# Reshaping a nanobody against a YitH acetyltransferase domain

A proline sits in a loop of the target, surrounded by side chains from all three of the starting nanobody's complementarity-determining regions (CDRs). The target is a YitH acetyltransferase (GNAT) domain-containing protein from Cyanobacteriota. All structures here are computer predictions, and each mutation's effect is calculated from the modelled interface rather than measured.

Target sequence: MLSETHYSLRSRQDGQYLVARLRKGETETPAQYILLFKESYDALSYLNAHARDLANNFAVETLSGTQLKSLMQRWGFQGIGLVTEPLEPRVQFLVYERGFNL

Starting nanobody: AVQLQASGGGFVQPGGSLRLSCAASGFTFSIYAQGWFRQAPGKEREFVSAIRSGDGRTYYADSVKGRFTISRDNSKNTVYLQMNSLRAEDTATYYCAAWGPSLRRISVDFYWGQGTQVTVSS

Computed backbone of the complex, before any changes:
Amino acid sequence: MLSETHYSLRSRQDGQYLVARLRKGETETPAQYILLFKESYDALSYLNAHARDLANNFAVETLSGTQLKSLMQRWGFQGIGLVTEPLEPRVQFLVYERGFNL
Amino acid sequence: AVQLQASGGGFVQPGGSLRLSCAASGFTFSIYAQGWFRQAPGKEREFVSAIRSGDGRTYYADSVKGRFTISRDNSKNTVYLQMNSLRAEDTATYYCAAWGPSLRRISVDFYWGQGTQVTVSS
Repeated sequence: MLSETHYSLRSRQDGQYLVARLRKGETETPAQYILLFKESYDALSYLNAHARDLANNFAVETLSGTQLKSLMQRWGFQGIGLVTEPLEPRVQFLVYERGFNL
Repeated sequence: AVQLQASGGGFVQPGGSLRLSCAASGFTFSIYAQGWFRQAPGKEREFVSAIRSGDGRTYYADSVKGRFTISRDNSKNTVYLQMNSLRAEDTATYYCAAWGPSLRRISVDFYWGQGTQVTVSS
């Protein structure tokens, strides 16, 4: 699954990826899961449904499996949030195991 | 302080029922949805059910459709999960969650509390 090409949303303003931030308490640093979409249209639909005022601030970015592995290491994402139904309030969380360089 | 208090877990025989409750408080942002995720040992945390704040529309994972029912008491900001016809594969820690967009941080913020254990065994 993660070896396939996916689509992400990246801010034109600061280069940050759209993430789900998961926190258990207010004092904990939230775990960050990069939001991924199976199609570029799904990414745009998600943006228009949930962040319409900022839609022009985002670009859809294509991520290969290799690029995703690099991002997980460099950016410290805990995993991915896969969005297959962008208009529904659901996300599939997949935890990324550290040490995949081996 | 954001708090999510889940309760109602326990031991139950296959075919039995449980009702989980989740009281939510302390949110200062727009809540898009409230719902439930679960995690069995050695598995990924998976979506179970959600209720959308704006219109009350409900959503279910395919594995629980027809057996579980989510509902919300808006006066108490409390979400319930009625679990019927329980199976061994429903054994997991169940987490109550609330989430919504954070336009300031370019993110979707998820909050969840401590889980409540559900064990389905004969």

Numbering runs sequentially along each chain, without an antibody scheme. The proline is target Pro89. Nearby, the nanobody's CDR3 forms backbone hydrogen bonds with the target strand from Val19 to Arg23 and reaches a helix bearing Tyr46 and His50. Each candidate is made from, and compared with, the baseline: the best design so far.

## 1. Tyr59Pro

Tyr59Pro, in CDR2, is predicted to impair binding severely. The tyrosine rests against target Glu88 and Pro89, whereas the mutant cannot be placed reliably on the target. Proline removes the aromatic surface and restricts the backbone, and either change could be responsible.

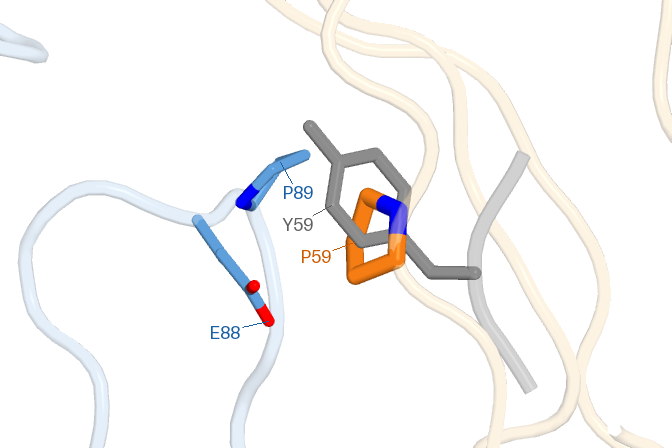
Tyr59Pro is shown beside target Glu88 and Pro89, with the old side chain gray, the new one orange and target residues blue. Dashes in these pictures mark polar contacts in a single prediction; the text goes by what most predictions agree on, which may be fewer bonds.

## 2. Phe110Gly

The predicted effect of Phe110Gly, in CDR3, is strongly negative. Phenylalanine occupies a hydrophobic patch formed by target Ala20, Leu22, Val91 and Phe93, while its backbone pairs with Arg21 and Arg23. With glycine, no dependable complex emerges, probably because the patch is left uncovered and the paired backbone becomes more flexible.

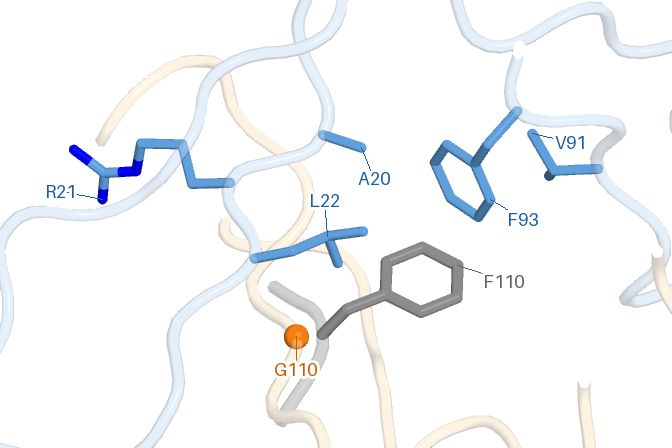
Phe110Gly is shown with target Ala20, Arg21, Leu22, Val91 and Phe93.

## 3. Pro101Phe

Pro101Phe, also in CDR3, is expected to enhance affinity. Proline only grazes target His50, but phenylalanine reaches Leu18, Ala51 and Leu54. Nanobody Val108 also gains contact with target Ala20. The larger ring likely helps by covering nonpolar surface that proline cannot reach, and this candidate becomes the baseline.

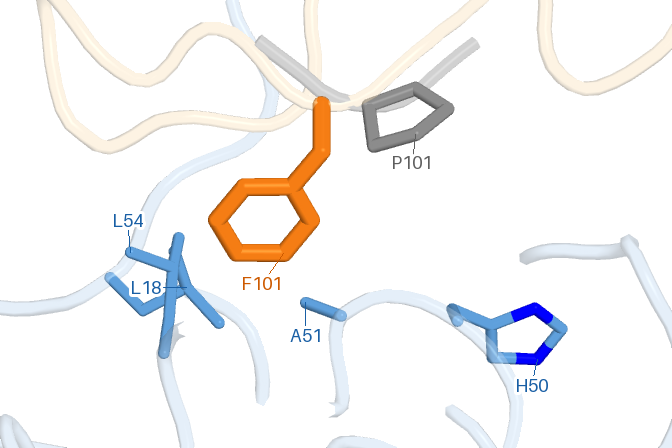
Pro101Phe appears among target Leu18, His50, Ala51 and Leu54.

## 4. Phe110Tyr

Phe110Tyr is predicted to improve binding. Tyrosine keeps the same hydrophobic partners and backbone bonds, and its hydroxyl has no evident target partner. Elsewhere, nanobody Ser107 gains a hydrogen bond to target Arg21, and nanobody Arg105 leaves that like-charged residue for target Leu54, which nanobody Leu103 releases. This rearrangement may contribute to the gain. Tyr110 is carried forward with Phe101.

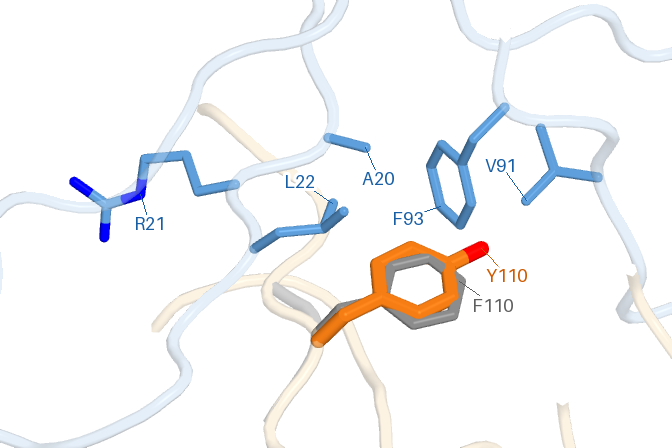
Phe110Tyr is drawn against target Ala20, Arg21, Leu22, Val91 and Phe93.

## 5. Trp99Phe

Trp99Phe, in CDR3, is expected to reduce affinity sharply. Tryptophan lies against target Pro89, and the phenylalanine version yields no trustworthy binding arrangement. Proline rings associate well with aromatic faces, but this position seems to need the broader surface of tryptophan's fused rings.

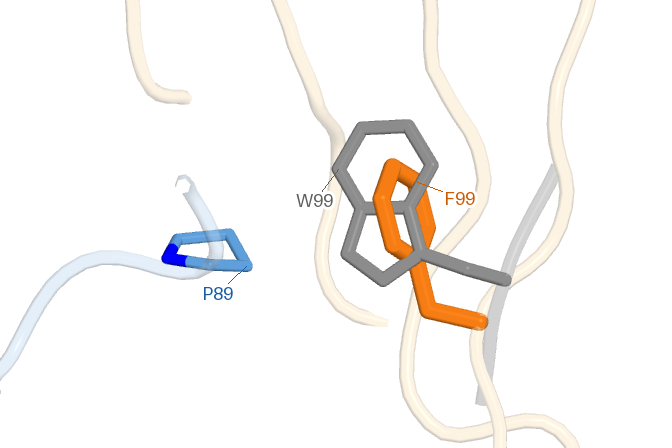
Trp99Phe is shown next to target Pro89.

## 6. Tyr32Ser

Tyr32Ser, in CDR1, leaves predicted binding essentially unchanged. Tyrosine touches target His50 and Pro89 and hydrogen-bonds to the histidine, while serine makes no lasting contact. Those interactions look useful but appear dispensable, a reminder that a visible contact need not contribute much. The baseline keeps Tyr32.

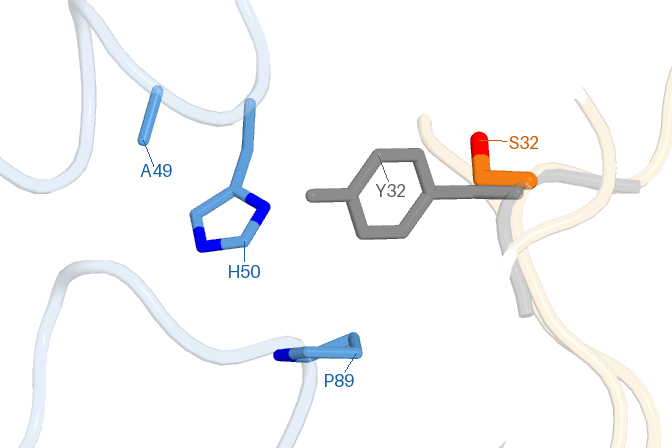
Tyr32Ser appears with target Ala49, His50 and Pro89.

## 7. Tyr110Trp

For Tyr110Trp, the predicted effect is large and negative. Tryptophan retains the hydrophobic partners and backbone bonds of tyrosine, so the local contacts do not explain it. Farther away, nanobody Tyr32 loses target His50 and nanobody Val2 loses its bond to target Glu26, although a few other contacts form. The bulkier ring may shift how the nanobody sits.

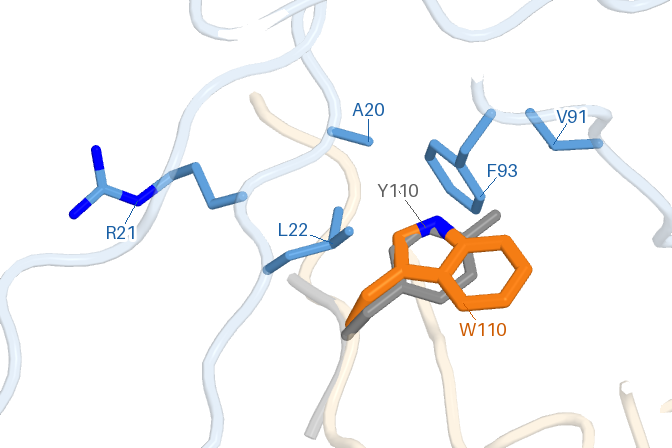
Tyr110Trp is shown amid target Ala20, Arg21, Leu22, Val91 and Phe93.

## 8. Arg52Tyr and Asp109Ile

Together, Arg52Tyr in CDR2 and Asp109Ile in CDR3 are predicted to impair binding greatly. Tyr52 preserves arginine's hydrogen bond to the backbone of target Leu87 and adds contacts with His50 and Pro89. Ile109 touches target Arg23 but cannot replace aspartate's salt bridges to Arg21 and Arg23. Removing a negative charge beside these arginines is plausibly costly, though this candidate cannot separate the two mutations.

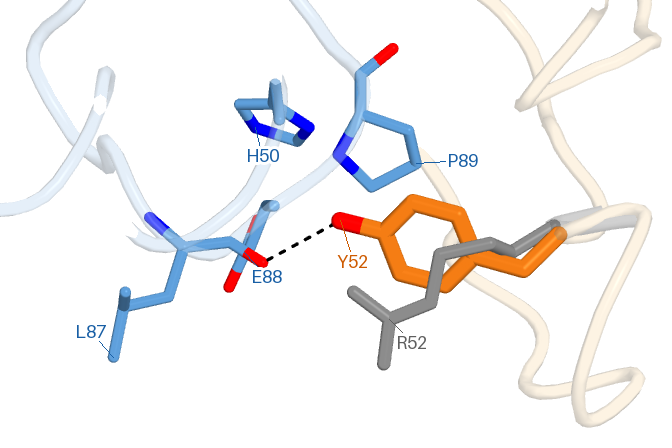
Arg52Tyr is drawn with target His50, Leu87, Glu88 and Pro89.

## 9. Ala33Asn and Leu103His

Combining Ala33Asn in CDR1 with Leu103His in CDR3 has a positive predicted effect. Asparagine stays against target Pro89, as alanine does. Leu103 has no stable partner in the baseline, whereas histidine hydrogen-bonds to target Asp53 and touches Leu54.

Nanobody Arg52 and Ile106 also gain contact with target Pro89 and Phe58, respectively, while nanobody Tyr32 disengages. The new polar bond is an attractive explanation, but the credit belongs to the pair. Both mutations join Phe101 and Tyr110 in the baseline.

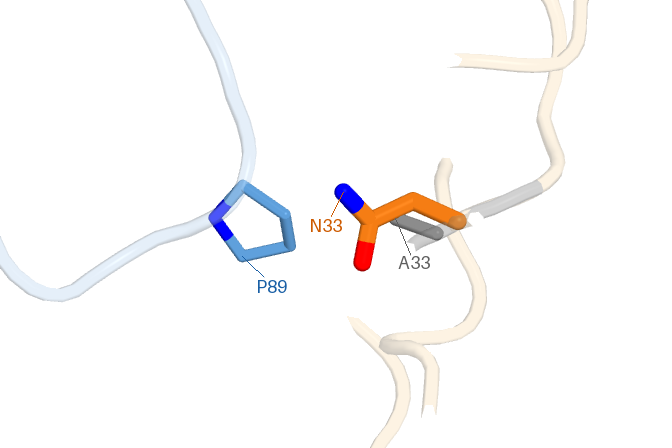
Ala33Asn is shown beside target Pro89.

## 10. Trp99Met

Trp99Met is expected to reduce affinity substantially. Methionine only brushes target Pro89, where tryptophan makes full contact, and nanobody Arg52 loses its contact with the proline too. As with phenylalanine, being hydrophobic seems insufficient without tryptophan's wide, rigid face.

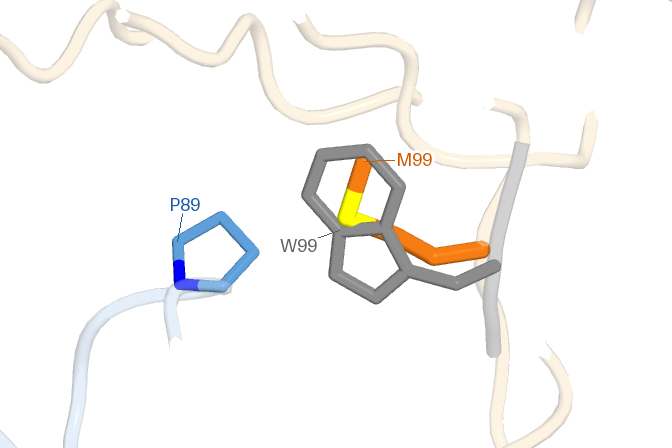
Trp99Met appears alongside target Pro89.

## 11. Ser107Tyr

The predicted effect of Ser107Tyr, in CDR3, is neutral. Both residues touch target Val19 and Arg21 and hydrogen-bond to the latter. Nanobody Asp109 gains a salt bridge to target Arg23 and Trp99 bonds to the backbone of target Pro89, but His103 loses target Asp53 and Leu54. These changes may offset each other, and Ser107 stays.

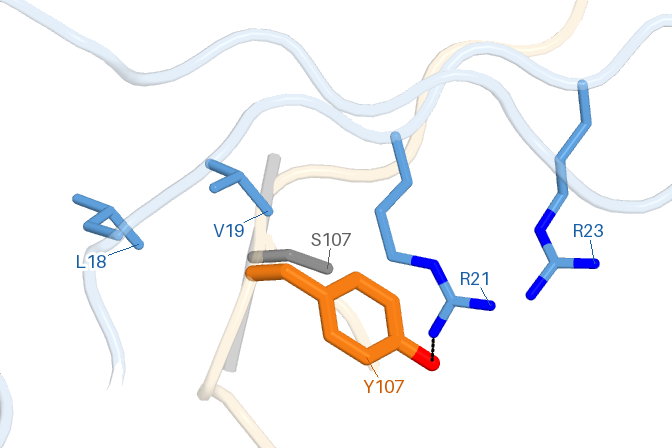
Ser107Tyr is shown with target Leu18, Val19, Arg21 and Arg23.

## 12. Tyr110Asn

Tyr110Asn is predicted to impair binding markedly. Asparagine maintains the backbone bonds to target Arg21 and Arg23 and still touches Leu22, but gives up Ala20, Val91 and Phe93. Nanobody Trp112 also loses target Phe93. Backbone pairing apparently cannot compensate for a small polar side chain on this hydrophobic patch.

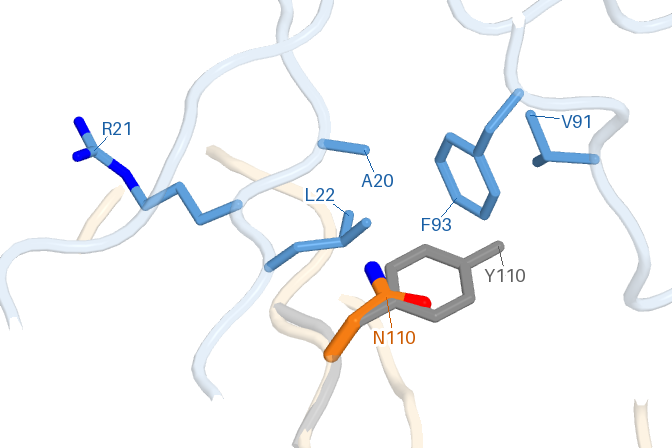
Tyr110Asn is drawn near target Ala20, Arg21, Leu22, Val91 and Phe93.

## 13. Arg52Tyr

On its own, Arg52Tyr has a strongly negative predicted effect. Tyrosine keeps contact with target Pro89 and adds His50, but here lacks the hydrogen bond to Leu87. Nanobody Asn33 loses target Pro89, and Trp112 loses target Phe93.

Candidate 8 keeps the Leu87 bond and still fares poorly, so that bond may not be the whole explanation. In both candidates, position 33 parts from the proline, suggesting that the tyrosine ring crowds its neighbour.

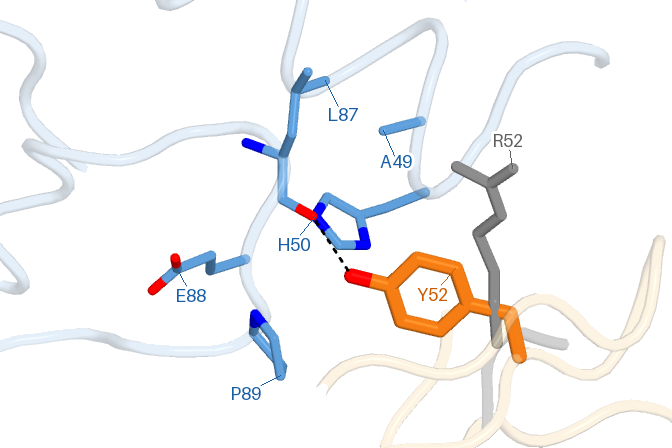
Arg52Tyr is shown with target Ala49, His50, Leu87, Glu88 and Pro89, with the old nanobody superimposed on the new pose.

## 14. His103Leu and Tyr110His

The pairing of His103Leu and Tyr110His is expected to reduce affinity. Leu103 still touches target Leu54 but cannot make histidine's hydrogen bond to Asp53. His110 retains the backbone pairing and contacts with target Leu22 and Phe93, while losing Ala20 and Val91. Either the missing bond or the smaller, more polar ring could account for the decline.

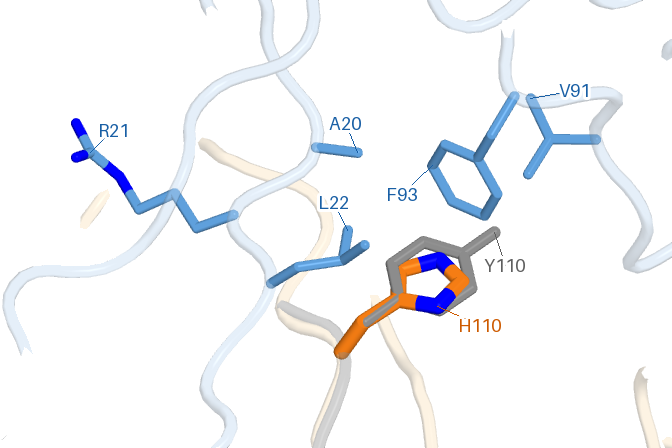
Tyr110His appears with target Ala20, Arg21, Leu22, Val91 and Phe93.

## 15. Phe101Leu and Tyr110Arg

Phe101Leu with Tyr110Arg is predicted to impair binding severely. The modelled complex is too uncertain to show new contacts. Leucine offers less surface to target Leu18, Ala51 and Leu54, and arginine would bring a positive charge to a hydrophobic patch near target Arg21 and Arg23. Both are plausible liabilities, but neither is isolated.

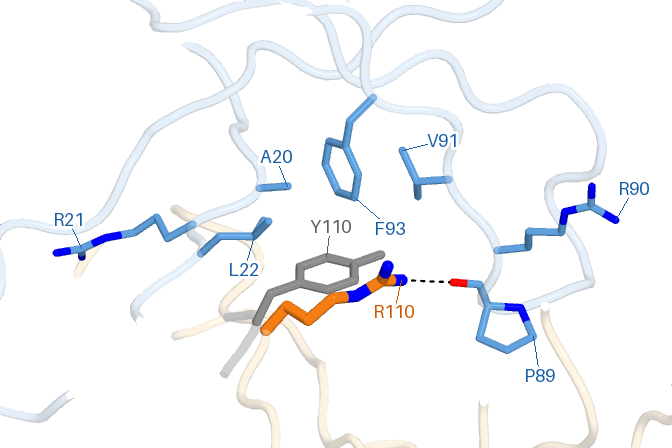
Tyr110Arg is shown with target Ala20, Arg21, Leu22, Pro89, Arg90, Val91 and Phe93.

## 16. Val108Trp

For Val108Trp, in CDR3, the predicted effect is negative. Like valine, tryptophan pairs its backbone with target Val19 and Arg21 and touches Tyr46. It adds contacts with target Ala20 and His50 and a hydrogen bond to Tyr46. These gains do not explain the outcome, though the large ring may fit awkwardly between strand and helix. Val108 is retained.

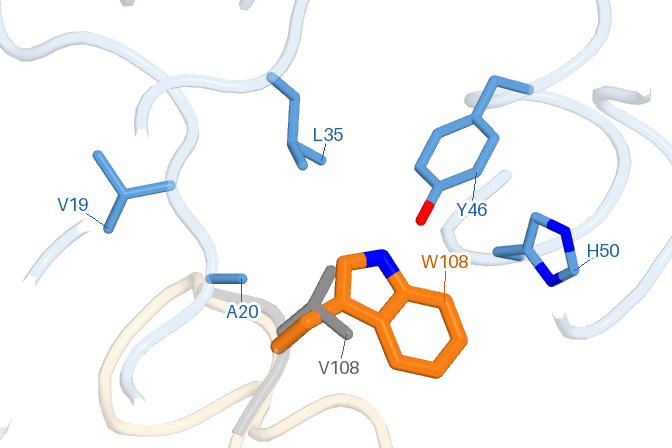
Val108Trp is drawn among target Val19, Ala20, Leu35, Tyr46 and His50.

## The resulting design

Candidate 9 is the best overall, carrying Ala33Asn, Pro101Phe, Leu103His and Phe110Tyr. It is predicted to bind far better than the starting nanobody, and its interface is modelled with confidence.

Final nanobody: AVQLQASGGGFVQPGGSLRLSCAASGFTFSIYNQGWFRQAPGKEREFVSAIRSGDGRTYYADSVKGRFTISRDNSKNTVYLQMNSLRAEDTATYYCAAWGFSHRRISVDYYWGQGTQVTVSS

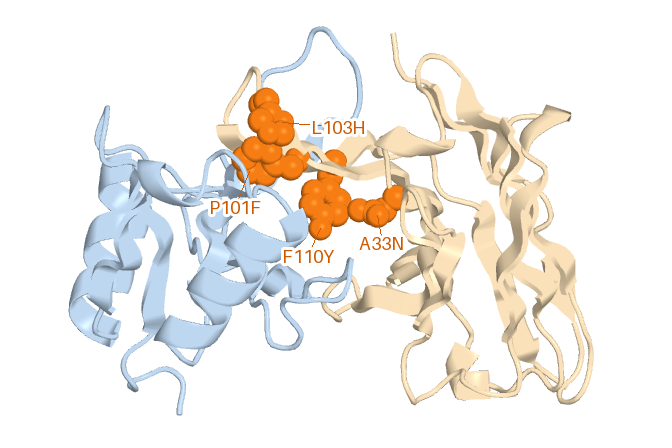
The whole final complex shows the target in pale blue and the nanobody in pale orange, with side chains that differ from the start as orange spheres.

## What this target wants from a binder

The predictions favor a binder whose backbone at positions 108, 110 and 112 pairs with the target strand from Val19 to Arg23. At position 110, a six-membered aromatic ring suits the adjoining hydrophobic patch, with tyrosine ahead of phenylalanine. Glycine, asparagine and tryptophan are strongly disfavored there, while histidine and arginine appear only in unfavorable double mutants.

Around target Pro89, the models favor keeping nanobody Trp99, Arg52 and Tyr59. They argue against phenylalanine or methionine at 99, tyrosine at 52 and proline at 59. Near target Leu54, they favor the aromatic surface of Phe101 and, introduced together with Asn33, a His103 that can hydrogen-bond to target Asp53.

Positions 32 and 107 tolerate the substitutions tried, and keeping the acidic Asp109 near the target's arginines looks prudent, although it is never tested alone. Added bulk is predicted to help where it reaches uncovered nonpolar surface, as at 101, but tryptophan is best avoided at 108 and 110, even when it preserves or adds contacts.